Designing a nanobody against a Reichenbachiella cupin

Our target is a cupin from Reichenbachiella, possibly a single domain of a larger protein. The site lies mostly along its beta strands and neighboring loops, where hydrophobic side chains sit beside charged ones.

The target sequence is: MKTAINQAIWTELLESDKPVVKVIEKSENLRILGIGLKQGVILTEHQTPYVTKLVLVEGEVEYEQGETKYLLRKFDELDIPVNIKHQVTSLSNSLFVLIQELSTDK

The starting binder, a 116-residue nanobody, is: QVQLQESGGGLVQPGGSLRLSCAASGDTSDIILSGWYRQSPGKQRELVATIDNDGNADHVYSVKGRFTISRENAKNAWYLQMNSLKPEDTGVYYCHADPFFSPRSWGQGTQVTVSS

The predicted pose of the binder on its target:
């Protein structure tokens, strides 16, 4: 069935000073999130216990992990290490997805 | 962190109904997905239903049309209405919260037994 979750994220981010987060897919072993950031919005420093791949769908973001910074542009992919603090700053209106492998332990 | 408490389990005859409740406390502000899992004897824990912050519900095929997940934002609570219960629905039911910034949280479980 056709869905419109990323379209909803895009519409909502245009009027939000906070990150827009929606669940695209969830199963026993997998979680896919869509993240929308209006220009200048920061997904503030956090970490995840889940193996995570970030895929940038639209826009530009700066990914920061410790002293390492990556500029990510449309279609770039990044593996986010488990339990390492990071943050994402939106340089232009941006939408990316997080593909997360859920462990059997939690 | 988020703490979860289930209630509403019990013994019911086939064809009967139960309503499970999950109350969330602690830092509930970043919960992005809420749900219910169940574990039957000798089986792995399986997903039953989920509901997101926009009220979009999803149910696995085996319970579709019989179970309905719902949420009550003002109480930080969500519910599983279980109708037309069958013996195969027997198991421990766990409520579940998926925060964005925090690890997933589970309740302690509530027993549902469907037996004549």
């Amino acid at each position: 069935m056709k869905t419109a979750i990323n379209q909803a994220i895009w519409t909502e981010l245009l009027e939000s000073d906070k990150p827009v987060v929606k669940v695209i897919e969830k199963s026993e072993n997998l979680r896919i999130l869509g993240i929308g950031l209006k220009q200048g919005v920061i997904l503030t420093e956090h970490q995840t216990p889940y193996v995570t791949k970030l895929v940038l769908v639209e826009g530009e973001v700066e990914y920061e992990q410790g002293e390492t910074k990556y500029l990510l542009r449309k279609f770039d992919e990044l593996d986010i290490p488990v339990n390492i603090k990071h943050q994402v700053t939106s340089l232009s209106n941006s939408l990316f997805v997080l593909i997360q492998e859920l462990s059997t332990d939690k | 962190q988020v703490q979860l408490q289930e209630s509403g389990g019990g013994l019911v005859q086939p064809g009967g109904s139960l309503r499970l409740s999950c109350a969330a406390s602690g830092d509930t502000s970043d919960i992005i997905l809420s749900g219910w899992y169940r574990q039957s004897p000798g089986k792995q824990r399986e997903l039953v239903a989920t509901i997101d912050n926009d009220g979009n519900a999803d149910h696995v095929y085996s319970v579709k049309g019989r179970f309905t997940i719902s949420r009550e934002n003002a109480k930080n609570a969500w519910y599983l209405q279980m109708n037309s219960l069958k013996p195969e629905d027997t198991g421990v039911y766990y409520c579940h919260a998926d925060p964005f910034f925090s690890p997933r949280s589970w309740g302690q479980g509530t027993q549902v037994t469907v037996s004549s």

Residues are numbered sequentially along each chain, not by an antibody scheme. Every structure and binding outcome here is a computer prediction, and none has been measured in an experiment.

At the start, the binder's CDR1 and CDR3 loops cover a hydrophobic patch formed by target V21, V23, L33, I35, L43 and L98. Nearby, aspartates from CDR2 and CDR3 pair with target K22, K26 and R31. Each mutant is built on the best design so far, which we call the baseline, and is compared with it.

1. Does I32D improve the modelled fit with the target? No, predicted binding worsens sharply. Binder I32, in CDR1, rests against target V21, V23 and L33, and with aspartate there the binder cannot be placed reliably. The likely reason is that a carboxylate must shed water to enter this patch and finds no partner among those side chains.

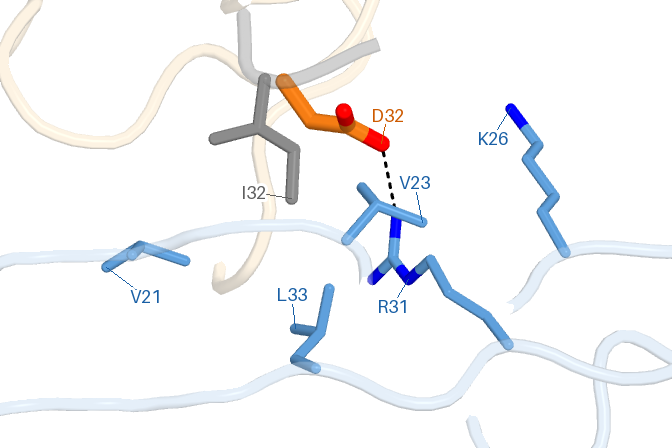
I32D is shown with the old side chain in gray, the new one in orange, and target V21, V23, K26, R31 and L33 in blue. The close-ups each come from a single predicted structure, whose polar contacts are dashed; the text goes by what most predictions agree on, which may be fewer bonds.

2. Would I32N be expected to bind any differently from the baseline? Yes, far more weakly, and the predicted placement is again uncertain. Asparagine resembles aspartate in shape but is neutral, so charge alone cannot explain both results. Losing the isoleucine's hydrophobic contact is the more plausible common cause.

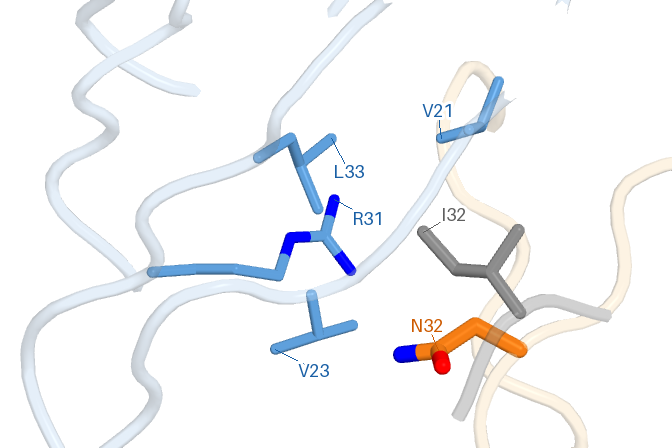
I32N is shown beside target V21, V23, R31 and L33.

3. Should we prioritize I32V with D98Y when choosing binders to make? No, predicted binding falls. Valine shortens the CDR1 side chain, while tyrosine removes the charge that lets binder D98, in CDR3, form salt bridges with target K26 and R31. No dependable complex emerges, and we cannot divide the blame between the two changes.

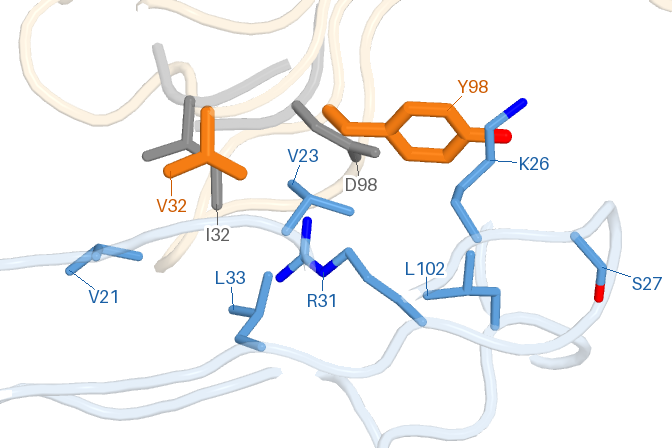
I32V and D98Y are shown with target residues including V21, V23, K26, R31 and L33.

4. Would F100N be preferred over the baseline for engaging the target? No, the baseline is predicted to bind much better. The ring of binder F100, in CDR3, nestles among target V21, L33, I35, L43 and L98. A small polar amide probably cannot fill that hydrophobic space, and the mutant has no well-defined position on the target.

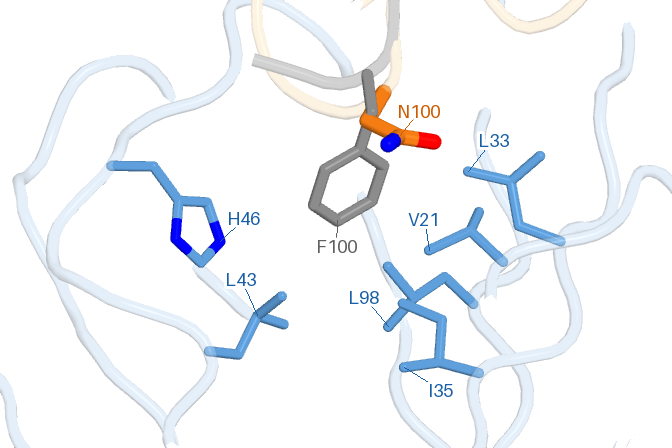
F100N is shown among target V21, L33, I35, L43, H46 and L98.

5. Does I32K make the interface more complementary? No, computed binding worsens, and the binder's placement is unreliable. The drop is smaller than with aspartate or asparagine, perhaps because lysine's hydrocarbon stem partly stands in for isoleucine against target V21, V23 and L33. Still, none of these polar replacements matches the original.

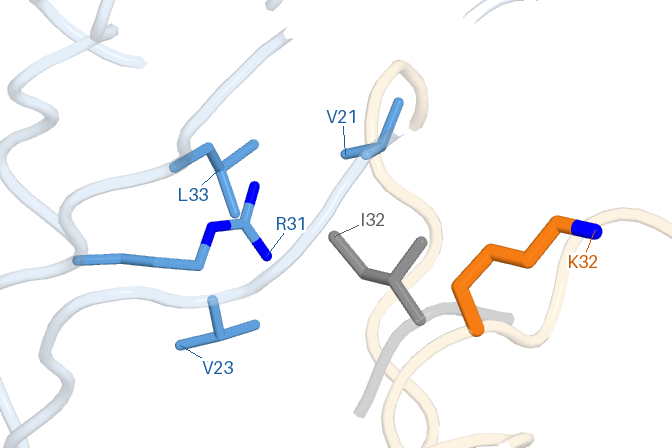
I32K is shown near target V21, V23, R31 and L33.

6. Would R104Q alter how the binder holds the target? Yes, it is predicted to bind more strongly, and it becomes the baseline. Binder R104, in CDR3, touches target L102 but puts a positive charge near target K26. Glutamine instead hydrogen bonds to K26 and makes a backbone hydrogen bond with target Y50. Trading repulsion for a polar partnership plausibly explains the gain.

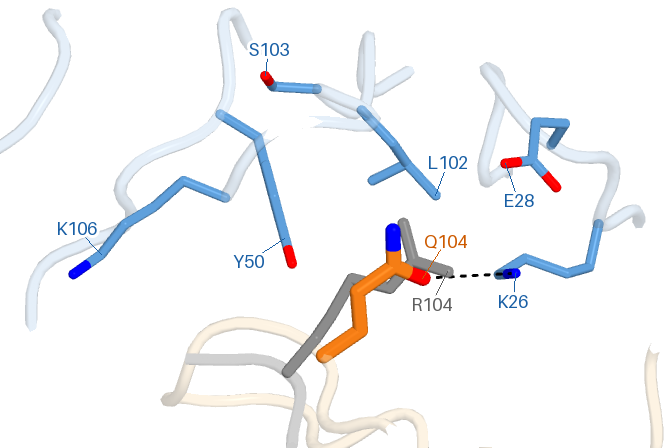
R104Q is shown with target K26, E28, Y50, L102, S103 and K106.

7. Does F100S with F101Y deserve priority? No, predicted binding drops. In the baseline, binder F100 fills the hydrophobic patch and makes a backbone hydrogen bond with target R31, while its CDR3 neighbor F101 lies against target L43 and H46. The mutant yields no trustworthy arrangement. After F100N we may suspect the loss of the ring at 100, but this pair does not isolate it.

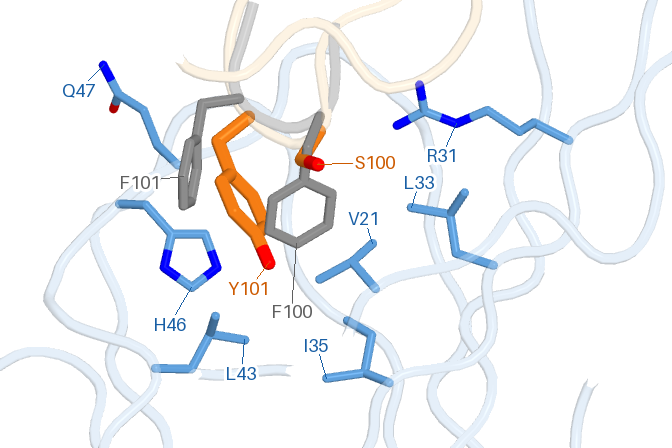
F100S and F101Y are shown with target V21, R31, L33, I35, L43, H46 and Q47.

8. Would we choose D52T over the baseline? No, the baseline is computed to bind better. Binder position 52 lies in CDR2, and neither aspartate nor threonine keeps a consistent contact with the target. The contacts therefore leave this loss unexplained.

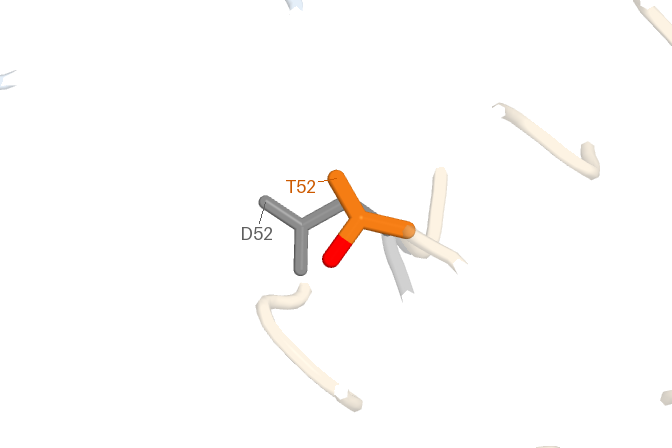
D52T is shown with no target residue close enough to draw.

9. Does L33F in the binder improve the fit? No, predicted binding weakens. Either side chain at this CDR1 position lies against target V23 and K26, but in the mutant, binder I32 loses touch with V23. The larger ring may displace its neighbor. An unfavorable approach between binder D54 and target E12 also disappears, apparently without compensating.

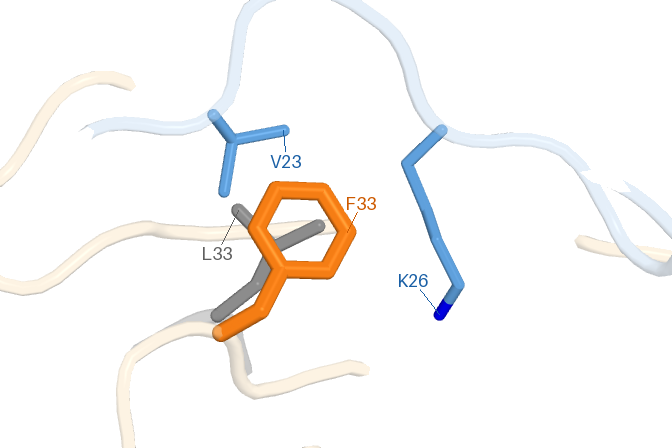
Binder L33F is shown against target V23 and K26.

10. Would F101E bind any differently from the baseline? No, the prediction is essentially the same, so we keep the baseline. Glutamate retains the contact with target H46 but gives up L43, and binder F100 loses contact with target L98. That such a different side chain is tolerated suggests position 101 is less demanding than position 100.

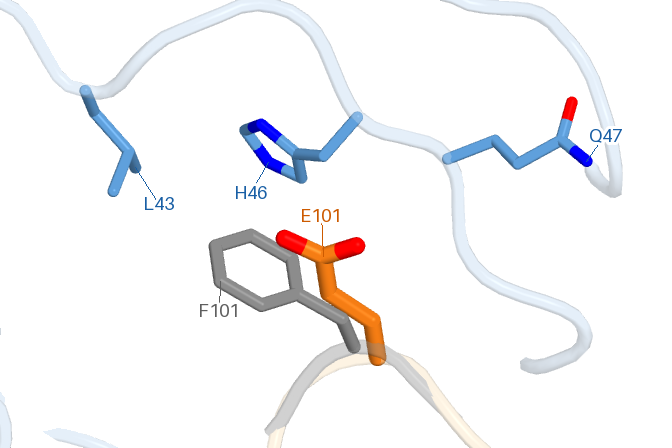
F101E is shown beside target L43, H46 and Q47.

11. Should F101Y on its own move up our queue? There is no particular reason, since predicted binding is about unchanged, and the baseline stays. Tyrosine meets target L43 and H46 just as phenylalanine does. This also points to F100S as the likely source of the loss in mutant 7.

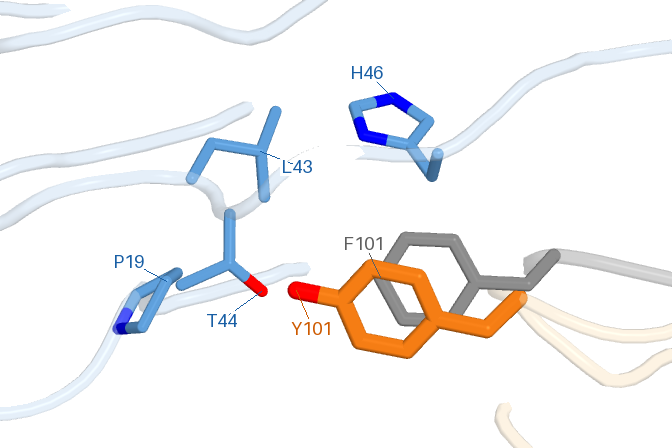
F101Y is shown with target P19, L43, T44 and H46.

12. Would P99F be preferred for engaging the target? Yes, it is predicted to bind far better, and it joins R104Q in the baseline. At this CDR3 position, both residues make a backbone hydrogen bond with target R31, and the new ring adds no steady contact of its own. Elsewhere, binder F100 gains target H46, while binder I32 loses target L33. These shifts hardly explain so large a gain. One possibility is that removing proline's backbone constraint lets the loop settle more favorably.

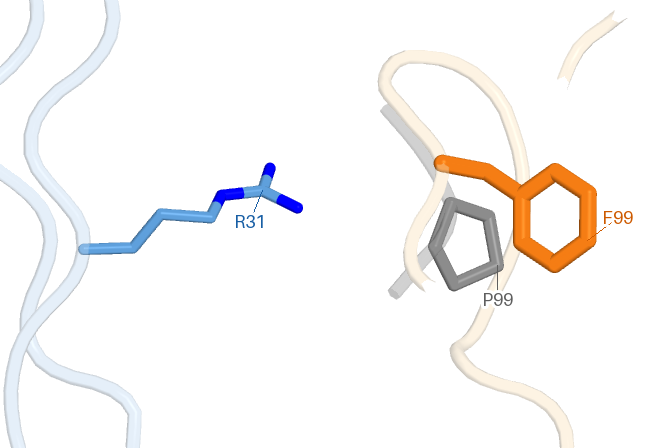
P99F is shown next to target R31.

13. Does binder L33Y with F101G improve complementarity? No, predicted binding becomes much worse. In the baseline, binder L33 meets target V23 and K26, and F101 now touches only target H46. The mutant cannot be positioned with confidence. Tyrosine may crowd CDR1, as phenylalanine seems to, and glycine may loosen CDR3, but their effects cannot be separated.

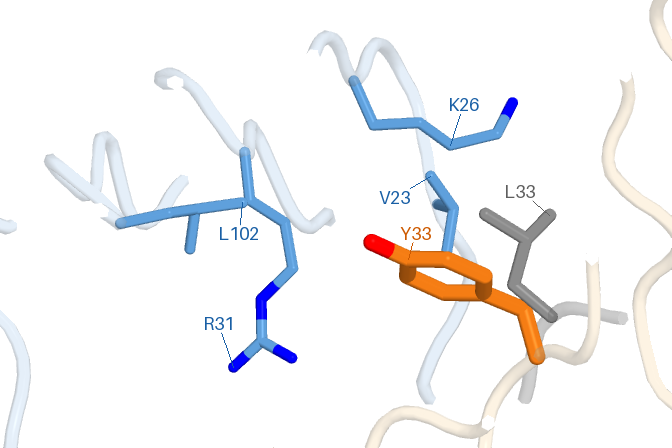
Binder L33Y is shown with target V23, K26, R31 and L102.

14. Would D98E make any difference to binding? Yes, it is predicted to be far weaker. Glutamate keeps the salt bridges to target K26 and R31, but leans on K26 where aspartate leans on R31. Target K26 also loses its hydrogen bond to binder Q104 and gains one to binder framework residue Y37. Since the charge is preserved, the extra methylene probably upsets the geometry of this polar network.

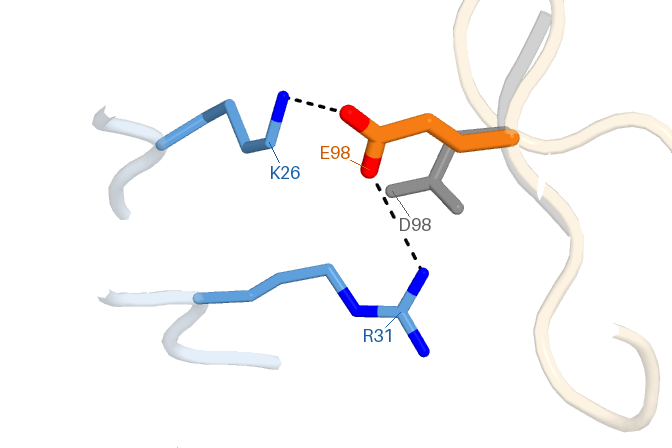
D98E is shown with target K26 and R31.

15. Should we prioritize A57T with F101L? Yes, predicted binding rises, and both changes enter the baseline. Binder position 57, in CDR2, has no lasting target contact before or after, and leucine at 101 keeps the contact with target H46. Binder F100 lets go of H46 and recovers a backbone hydrogen bond with target R31. A small adjustment of CDR3 may be responsible, but neither change can be credited alone.

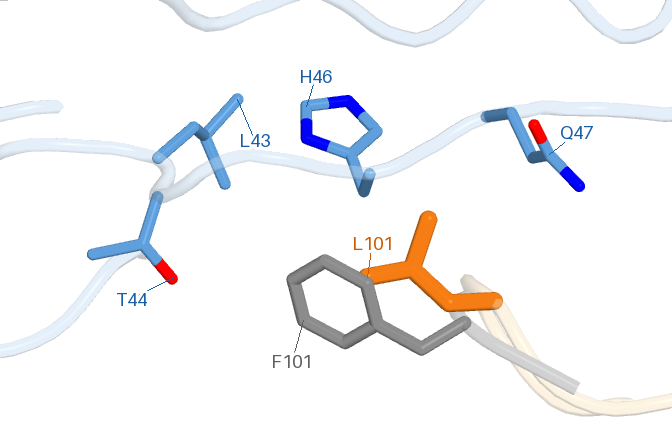
F101L is shown near target L43, T44, H46 and Q47.

16. Would D98Q be favored over the baseline? No, the baseline is expected to bind far better. Glutamine touches target K26 and hydrogen bonds to target R31, but the salt bridges are gone, as is the bond from binder Q104 to K26. Together with D98E, this suggests that the site needs aspartate's short reach and probably its charge as well.

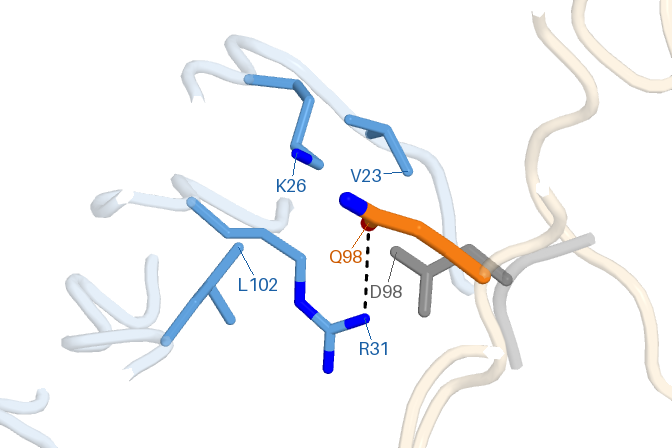
D98Q is shown with target V23, K26, R31 and L102.

The best design overall is mutant 15, which carries A57T, P99F, F101L and R104Q. It is predicted to bind far better than the starting nanobody, and its interface is modelled with confidence.

Its sequence is: QVQLQESGGGLVQPGGSLRLSCAASGDTSDIILSGWYRQSPGKQRELVATIDNDGNTDHVYSVKGRFTISRENAKNAWYLQMNSLKPEDTGVYYCHADFFLSPQSWGQGTQVTVSS

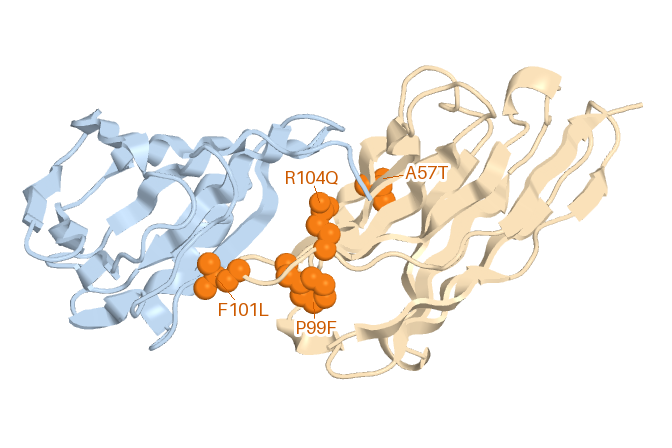
The whole final complex is shown with the target in pale blue, the binder in pale orange, and side chains that differ from the start as orange spheres.

So what does this target want from a binder? The predictions favor hydrophobic cover for its strands, with binder F100 seated among target V21, L33, I35, L43 and L98, and binder I32 and L33 against target V23. Beside that patch, they favor a short acidic side chain, binder D98, bridging target K26 and R31, with neutral Q104 offering K26 a hydrogen bond. They also prefer phenylalanine to proline at binder position 99, possibly for reasons of loop shape. Binder position 101 accepts varied side chains that reach target H46, and leucine there is favored in combination with T57.

The predictions argue against polar or charged residues at binder positions 32 and 100, an aromatic ring at 33, a positive charge at 104, and a longer side chain at 98, even one that keeps the charge. They also favor keeping binder D52 over threonine, a reminder that a residue can matter without steadily touching the target.